# Reshaping a nanobody against an actinomycete secreted protein

The starting design is a 117-residue nanobody against a secreted protein/lipoprotein from Actinomycetes. It sits mainly on CDR1 and CDR2, with help from CDR3 and the framework. All structures and binding changes here are predictions, not measurements.

Target: MGTRGKTRSSAAACAAALAMLLAACSGSSDADEPKASATPTPTATTPTAAAQPEGAHGVTYRIRNWDEYESDPVVLAYKKAYEGVIASANDKRIYPELRDGYTKKGLRDQLPGIKQAWPDDWSLPSEALAVIESVKTSGSKATVTACVWGESNDYRDAKGTFIDPSITRQWNRRVGTLVKSGNTWKIDARKTKGTCKIEAPS

Starting nanobody: QVQLQESGGGLVEAGGSLRLSCLGSGLTSNFYTVGWFRQAPGKEREFVASIRIFFDNENYADSVKGRFTISRDNAKNTVYLQMSSLKPEDTAVYYCAGIQSSGRRVWGQGTQVTVSS

Predicted complex (target, then binder):
Amino acid sequence: MGTRGKTRSSAAACAAALAMLLAACSGSSDADEPKASATPTPTATTPTAAAQPEGAHGVTYRIRNWDEYESDPVVLAYKKAYEGVIASANDKRIYPELRDGYTKKGLRDQLPGIKQAWPDDWSLPSEALAVIESVKTSGSKATVTACVWGESNDYRDAKGTFIDPSITRQWNRRVGTLVKSGNTWKIDARKTKGTCKIEAPS
Amino acid sequence: QVQLQESGGGLVEAGGSLRLSCLGSGLTSNFYTVGWFRQAPGKEREFVASIRIFFDNENYADSVKGRFTISRDNAKNTVYLQMSSLKPEDTAVYYCAGIQSSGRRVWGQGTQVTVSS
């Protein structure tokens, strides 16, 4: 259900930073007085953290601990680049988020897995679910360690069935190495490092 | 047709470690998933671990979580199963298996692992 058309329209665009906090406040300015018992809007006692914005192209790398990392430029670059992977696999094209988010080596290493989906219309879920364990930055190099929910990052066929029905209900630990080029961070490598001991998502 | 070849099996004492290898041409380029299954005498074959070649999603049976680690080396066309804290219950023939990019499943011939108490 891609929405698009006229959707840039939320007057709520008013506070990019606060828009996330106002999600709970998108309650009702009321309509007419005569129906005085408008459903009460929950009082926004303290929306603690803004919700993470959706990614481009209808895909999102959903970070469960987003509040801890929402201003970290390494995490933001990592998220955007991986959203480029999902979108490029699903749409059978190389999006700028992928091309520009990876080093030449990193892109060369990633492309076979992306293109693997194209002949038979395999797809990744539009939302990958992750928890960031750590970010370490030293000069022009950085390392992001994240736990990614397996079912949220696995190929399905055109009918929506997993290509490999083996159990994927595990958090996979990924270590991404990034390098800074100019003012941007690019993914140079990613590798696995076992699994994370985190409660399964509901 | 691609052939998968396991190696690294053998006899080991309980608590010990072994590393199994699975080698095959195109294993780290033409496969979606590679994994390990095992079969003890008189039992059905059971899933042990798998890895998605390009996305590195690792999956483990509950009985081996925390003790076994699957990994791959693309330059060597090899997938590994590092086994540690081995128990007699881990005694079985271990098979490498995979799903090619075409969806075709391929099996190796197996390697024996025996864990003595």

Numbering is sequential along each chain, not by antibody convention. The binder's Tyr32 and Phe55 both meet target Tyr155, while its Arg52 pairs with target Asp154 and Asp164. Each step makes swaps in the parent, the best design so far.

## Step 1: Ile51 to Leu, Arg52 to Pro, Asn57 to Ser

Binder Ile51 grazes target Thr192, Arg52 bridges those aspartates, and Asn57 hydrogen-bonds to target Asn153 and Arg174. Predicted binding is badly impaired, and no reliable pose emerges. Proline cannot form salt bridges, which may contribute.

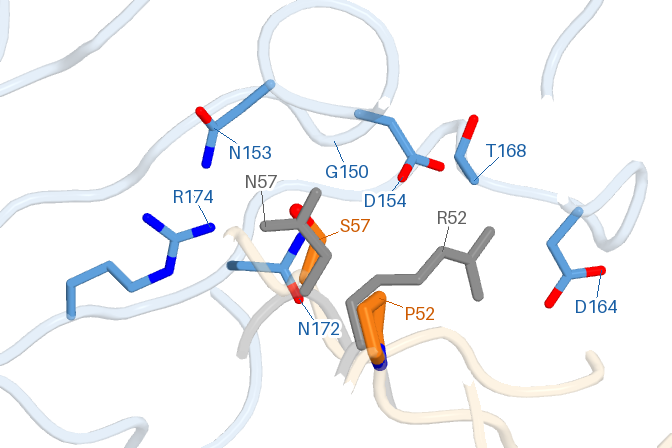
Asn57 to Ser and Arg52 to Pro on the parent's pose, old side chains gray and new orange, with target residues including Asp154 and Asp164 blue. Throughout, dashed lines are the polar contacts of just the one model drawn; some don't hold up in repeat predictions, and the text doesn't count them.

## Step 2: Phe31 to Val, Phe54 to Val

The binder's Phe31 backbone bonds to target Gln116, and Phe54 rests on target Pro112 and Gly113. Where these swaps are made, predicted affinity drops steeply. The pose is uncertain, but valine may cover that helix poorly.

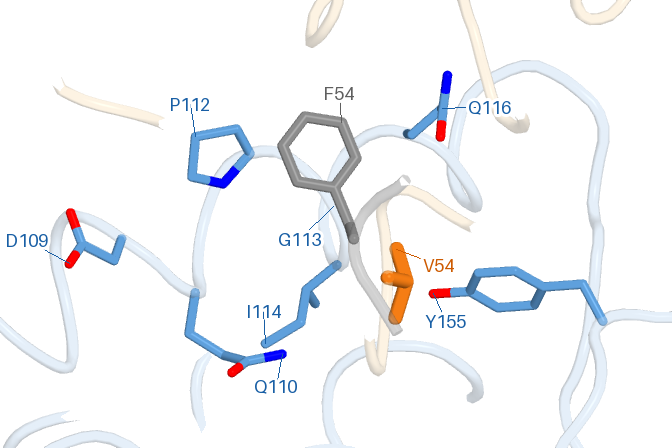
Phe54 to Val near target Pro112 and Gly113.

## Step 3: Phe54 to Gly, Gln100 to Asp

Binder Phe54 covers that helix, while Gln100 has no lasting partner. With this pair, modelled affinity falls sharply and no dependable pose remains. Losing the ring is again a plausible cause.

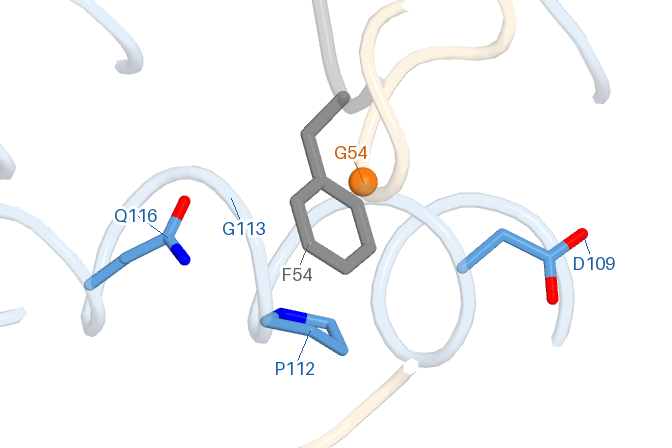
Phe54 to Gly near target Pro112 and Gly113.

## Step 4: Thr33 to Tyr, Asn59 to His

Binder Thr33 hydrogen-bonds to target Asp164, and Asn59 touches target Ile167. Once both change, the nanobody becomes a much weaker predicted binder. Its placement is unclear, though tyrosine could crowd the aspartate.

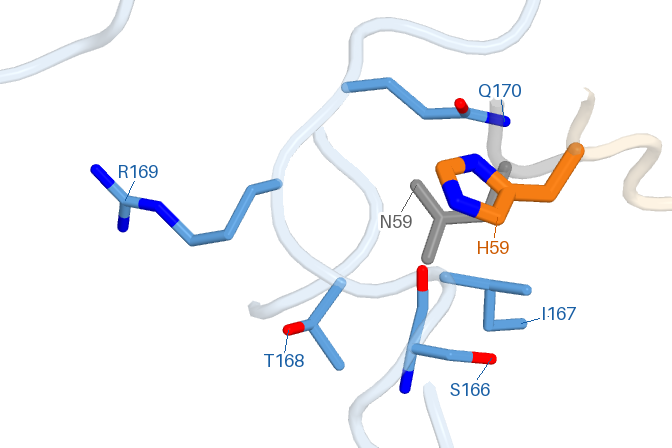
Asn59 to His near target Ile167.

## Step 5: Asn57 to Gly, Asn59 to Leu, Ile99 to Arg

Binder Asn57 bonds to target Asn153 and Arg174, Asn59 meets target Ile167, and Ile99 meets target Asp164. The variant is predicted to engage far less tightly than the parent. Without a trustworthy pose, the cause stays open.

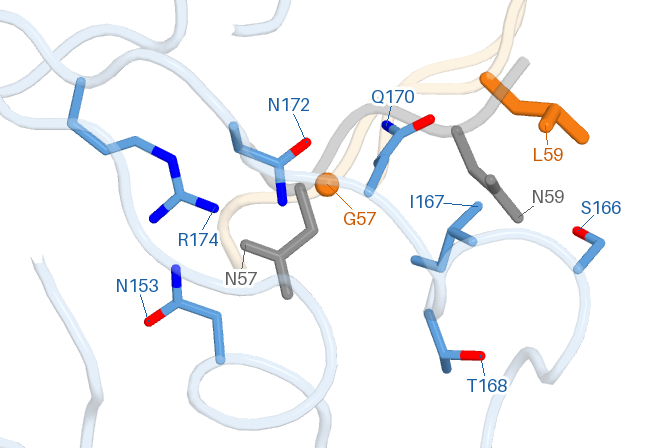
Asn59 to Leu and Asn57 to Gly near target Ile167 and Asn153.

## Step 6: Asp56 to Leu, Glu58 to Gln, Asn59 to Ile

Binder Asp56 touches target Thr192, Glu58 bonds to target Asn172, Thr192 and Gly194, and Asn59 touches target Ile167. If the binder takes these swaps, engagement is expected to suffer.

Leu56 reaches target Lys191 and Ile59 adds target Thr168, but Gln58 makes only a backbone bond to target Gln170, and binder Tyr60 loses its hold. The new packing probably fails to repay the lost hydrogen bonds.

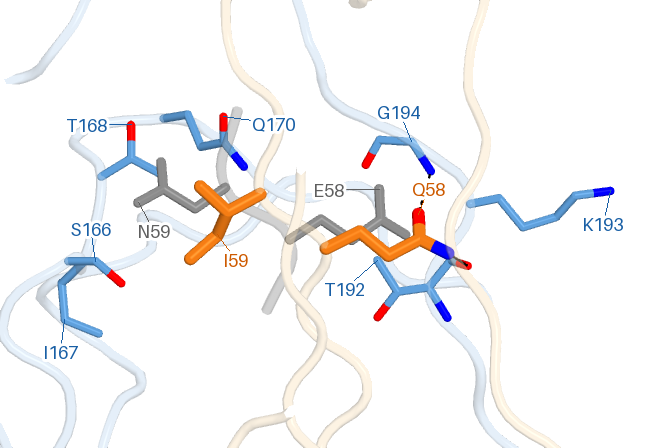
Glu58 to Gln and Asn59 to Ile near target Gln170 and Ile167.

## Step 7: Phe31 to Ile, Phe54 to His

These binder phenylalanines meet the target helix at Gln116, Pro112 and Gly113. Computed binding is severely impaired. Both replacements keep their contacts, while binder Glu58, Tyr60 and Ile99 shed some of theirs. The local contacts do not explain so large a loss.

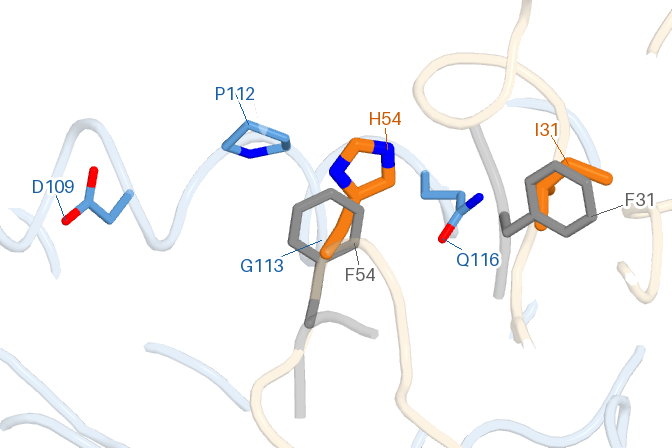
Phe54 to His and Phe31 to Ile near target Pro112 and Gln116.

## Step 8: Tyr32 to Trp, Glu58 to Arg

Binder Tyr32 nestles among target Gln116, Trp122, Tyr155, Ile163 and Asp164, bonding to Asp154 and the Tyr155 backbone. Glu58 holds target Asn172, Thr192 and Gly194. Where both are swapped, predicted affinity plunges and the pose is unresolved. Extra bulk or the charge reversal could be responsible.

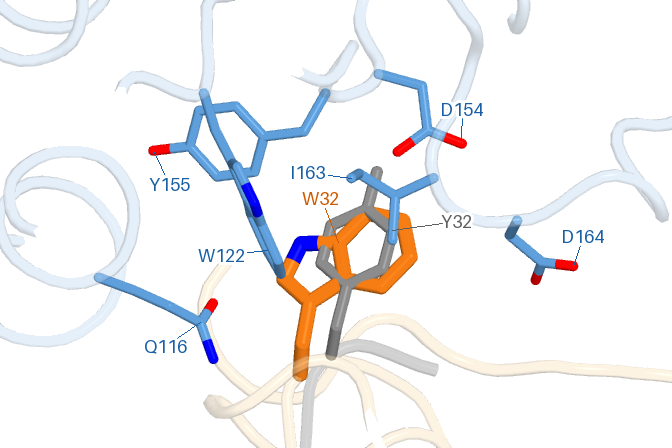
Tyr32 to Trp near target Trp122 and Tyr155.

## Step 9: Phe55 to Ile, Asn59 to Met

Binder Phe55 lies against target Val85, Gly113, Leu124 and Tyr155, and Asn59 against target Ile167. With these swaps, computed affinity falls a long way. No convincing pose forms; isoleucine may underfill the ring's largely hydrophobic pocket.

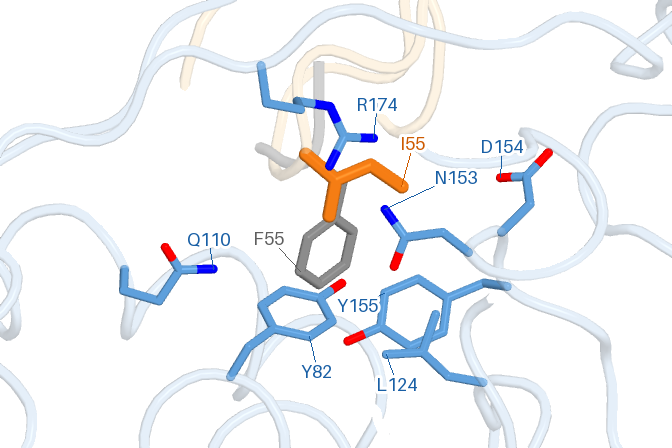
Phe55 to Ile on the parent's pose, near target Leu124 and Tyr155.

## Step 10: Phe31 to Tyr, Tyr32 to Gly

Binder Phe31 bonds through its backbone to target Gln116, and Tyr32 occupies the site around target Trp122. Once both change, the nanobody is predicted to bind far more weakly, with no settled pose. Glycine presumably leaves that site empty.

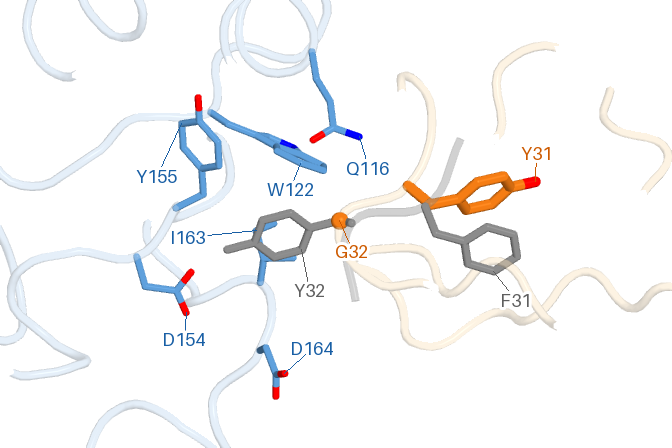
Tyr32 to Gly and Phe31 to Tyr near target Trp122 and Gln116.

## Step 11: Phe31 to Ile, Ser101 to Lys, Arg105 to Gln

Binder Phe31 and Ser101 both bond to target Gln116, while Arg105 has no regular partner. This variant's modelled grip is much looser than the parent's, and it cannot be placed reliably. Ile31 recurs from step 7, making it a suspect, though a long lysine could also interfere.

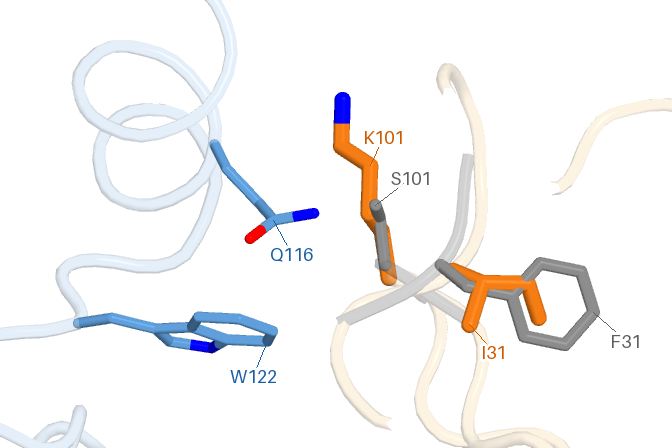
Ser101 to Lys and Phe31 to Ile on the parent's pose, near target Gln116 and Trp122.

## Step 12: Asn57 to Ile, Ser101 to Asn

Binder Asn57 bonds to target Asn153 and Arg174, and Ser101 to target Gln116. If the binder takes this pair, engagement is expected to strengthen, so it becomes the parent.

Ile57 trades its hydrogen bonds for packing against target Asn172. Asn101 keeps the bond to target Gln116, which binder Phe54 now touches too, while Phe55 loses target Leu124. These mixed changes do not clearly explain the gain.

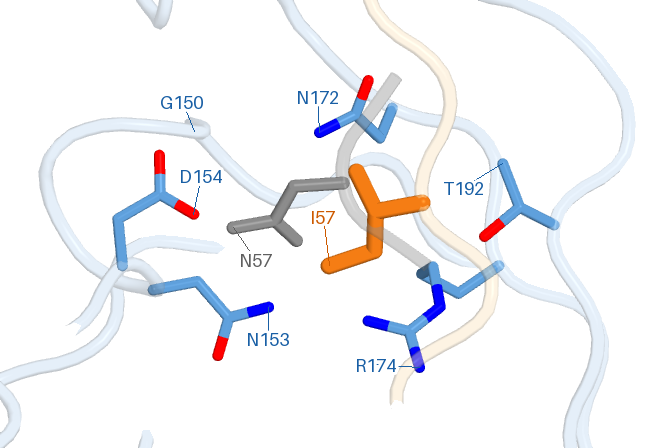
Asn57 to Ile near target Asn153, Asn172 and Arg174.

## Step 13: Phe54 to His, Phe55 to Trp, Ser102 to Gly

Binder Phe54 now covers target Pro112, Gly113 and Gln116, Phe55 meets target Gly113 and Tyr155, and Ser102 skims target Asp120 and Trp122. Predicted binding is improved, and all three swaps carry forward.

Trp55 adds target Val85 and Leu124 and a backbone bond to target Arg174. His54 keeps target Pro112 and Gly113, and Gly102 stays peripheral. The larger indole plausibly fills the pocket better, though its effect is not isolated.

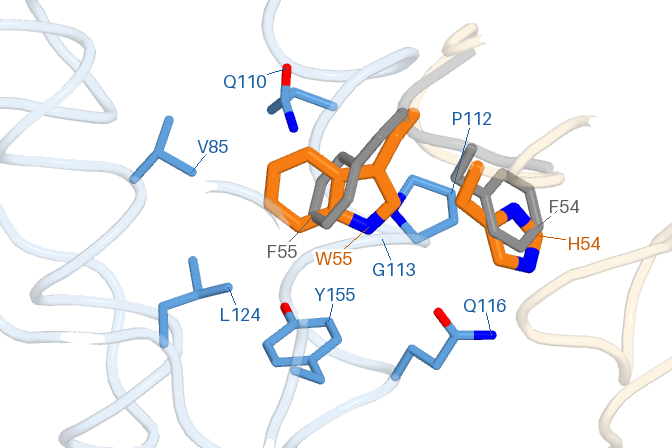
Phe55 to Trp and Phe54 to His near target Val85, Leu124 and Pro112.

## Step 14: Tyr32 to Leu, Thr33 to Trp

Binder Tyr32 still lies against target Trp122 and Tyr155, and Thr33 bonds to target Asp164. Where these are replaced, predicted affinity tumbles, leaving no credible pose. Leucine lacks tyrosine's ring and hydroxyl, and tryptophan may be too large beside the aspartate.

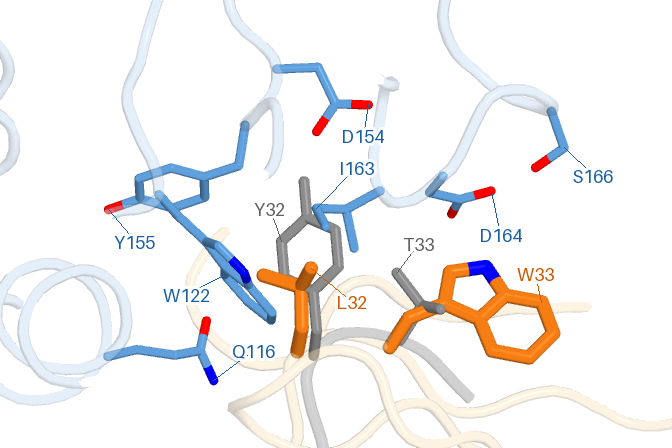
Tyr32 to Leu and Thr33 to Trp near target Tyr155 and Asp164.

## Step 15: Thr33 to Ser, Ile57 to Asn

Binder Thr33 touches and bonds to target Asp164, and Ile57 now leans on target Asn153 and Arg174. With these swaps, modelled affinity rises, giving a new parent.

Ser33 keeps the hydrogen bond. The restored Asn57 finds different target partners: Asp154, Thr168 and the Gly150 backbone. Binder Glu58 and Tyr60 also gain backbone bonds. Since both removing and restoring asparagine accompany gains, its value may depend on its neighbours, or the companion swaps may matter more.

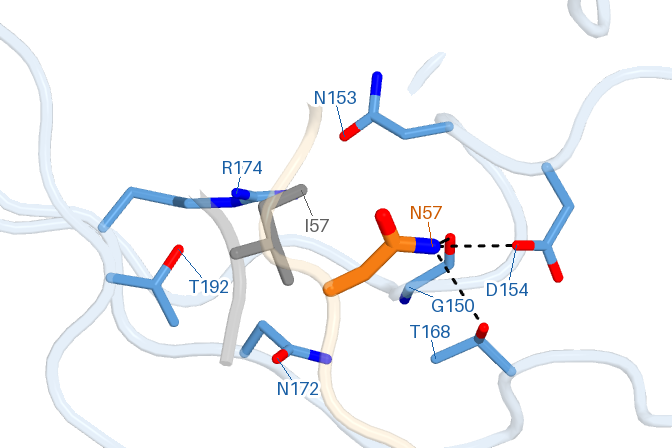
Ile57 to Asn near target Gly150, Asp154 and Thr168.

## Step 16: Tyr32 to Ile, Gly103 to Ser

Binder Tyr32 contacts target Gln116, Tyr155, Trp122 and Ile163, and Gly103 brushes the latter pair. Once both change, the nanobody becomes a far weaker predicted binder.

Ile32 retains only target Trp122 and Ile163, and Ser103 makes no lasting contact. Binder Asp56 gains a salt bridge to target Arg190, but the binder's Phe31, His54 and Trp55 lose contacts, suggesting that tyrosine helps seat both loops.

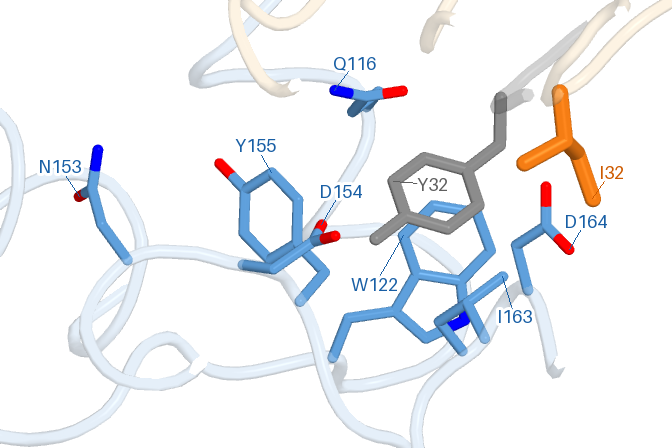
Tyr32 to Ile near target Trp122, Tyr155 and Ile163.

## Step 17: Asn57 to Asp, Gly103 to Ser

Binder Asn57 bonds to target Gly150, Asp154 and Thr168, while Gly103 grazes target Trp122 and Ile163. The variant is predicted to engage less tightly than the parent.

Asp57 turns to target Asn172, Thr192 and Arg174, and Ser103 stays marginal. Binder Arg52 loses its salt bridges to target Asp154 and Asp164. Added negative charge probably disturbs that network, despite Asp57's new pairing with target Arg174.

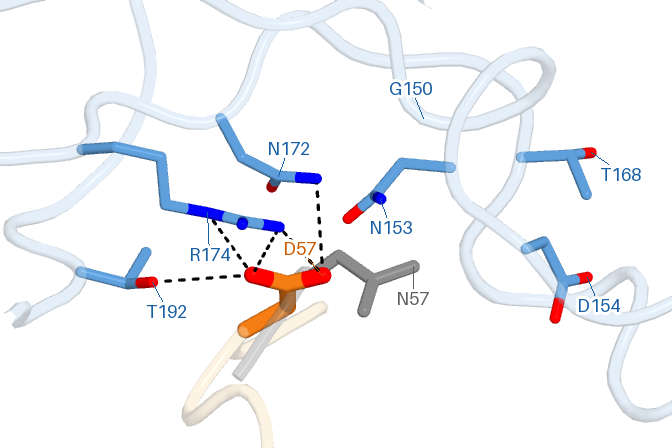
Asn57 to Asp near target Asp154 and Arg174.

## The resulting design

The best design comes from step 15 and is predicted to bind far better than the start. It carries Thr33 to Ser, Phe54 to His, Phe55 to Trp, Ser101 to Asn and Ser102 to Gly.

Final nanobody: QVQLQESGGGLVEAGGSLRLSCLGSGLTSNFYSVGWFRQAPGKEREFVASIRIHWDNENYADSVKGRFTISRDNAKNTVYLQMSSLKPEDTAVYYCAGIQNGGRRVWGQGTQVTVSS

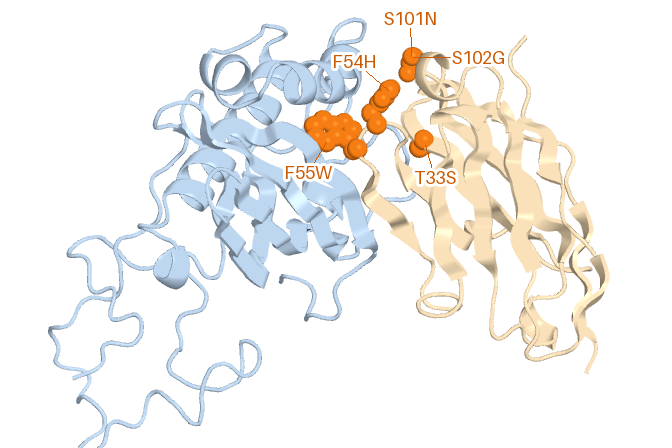
The final complex, target pale blue and binder pale orange, with changed side chains as orange spheres.

## What this target wants

The predictions favor aromatic anchors on the binder: Tyr32 against target Trp122 and Tyr155, Trp55 by target Val85 and Leu124, and a flat ring at 54 over target Pro112 and Gly113. At the target's acidic Asp154 and Asp164, they favor Arg52, a small hydroxyl at 33 and, in the final setting, neutral Asn57. Binder residues 58 to 60 add hydrogen bonds, and a compact polar residue at 101 suits target Gln116.

Because the swaps come in groups, the warnings are inferences: avoid replacing binder Tyr32, removing the rings at 31, 54 or 55, adding bulk at 33, placing an acid at 57, or disrupting Arg52 and Glu58.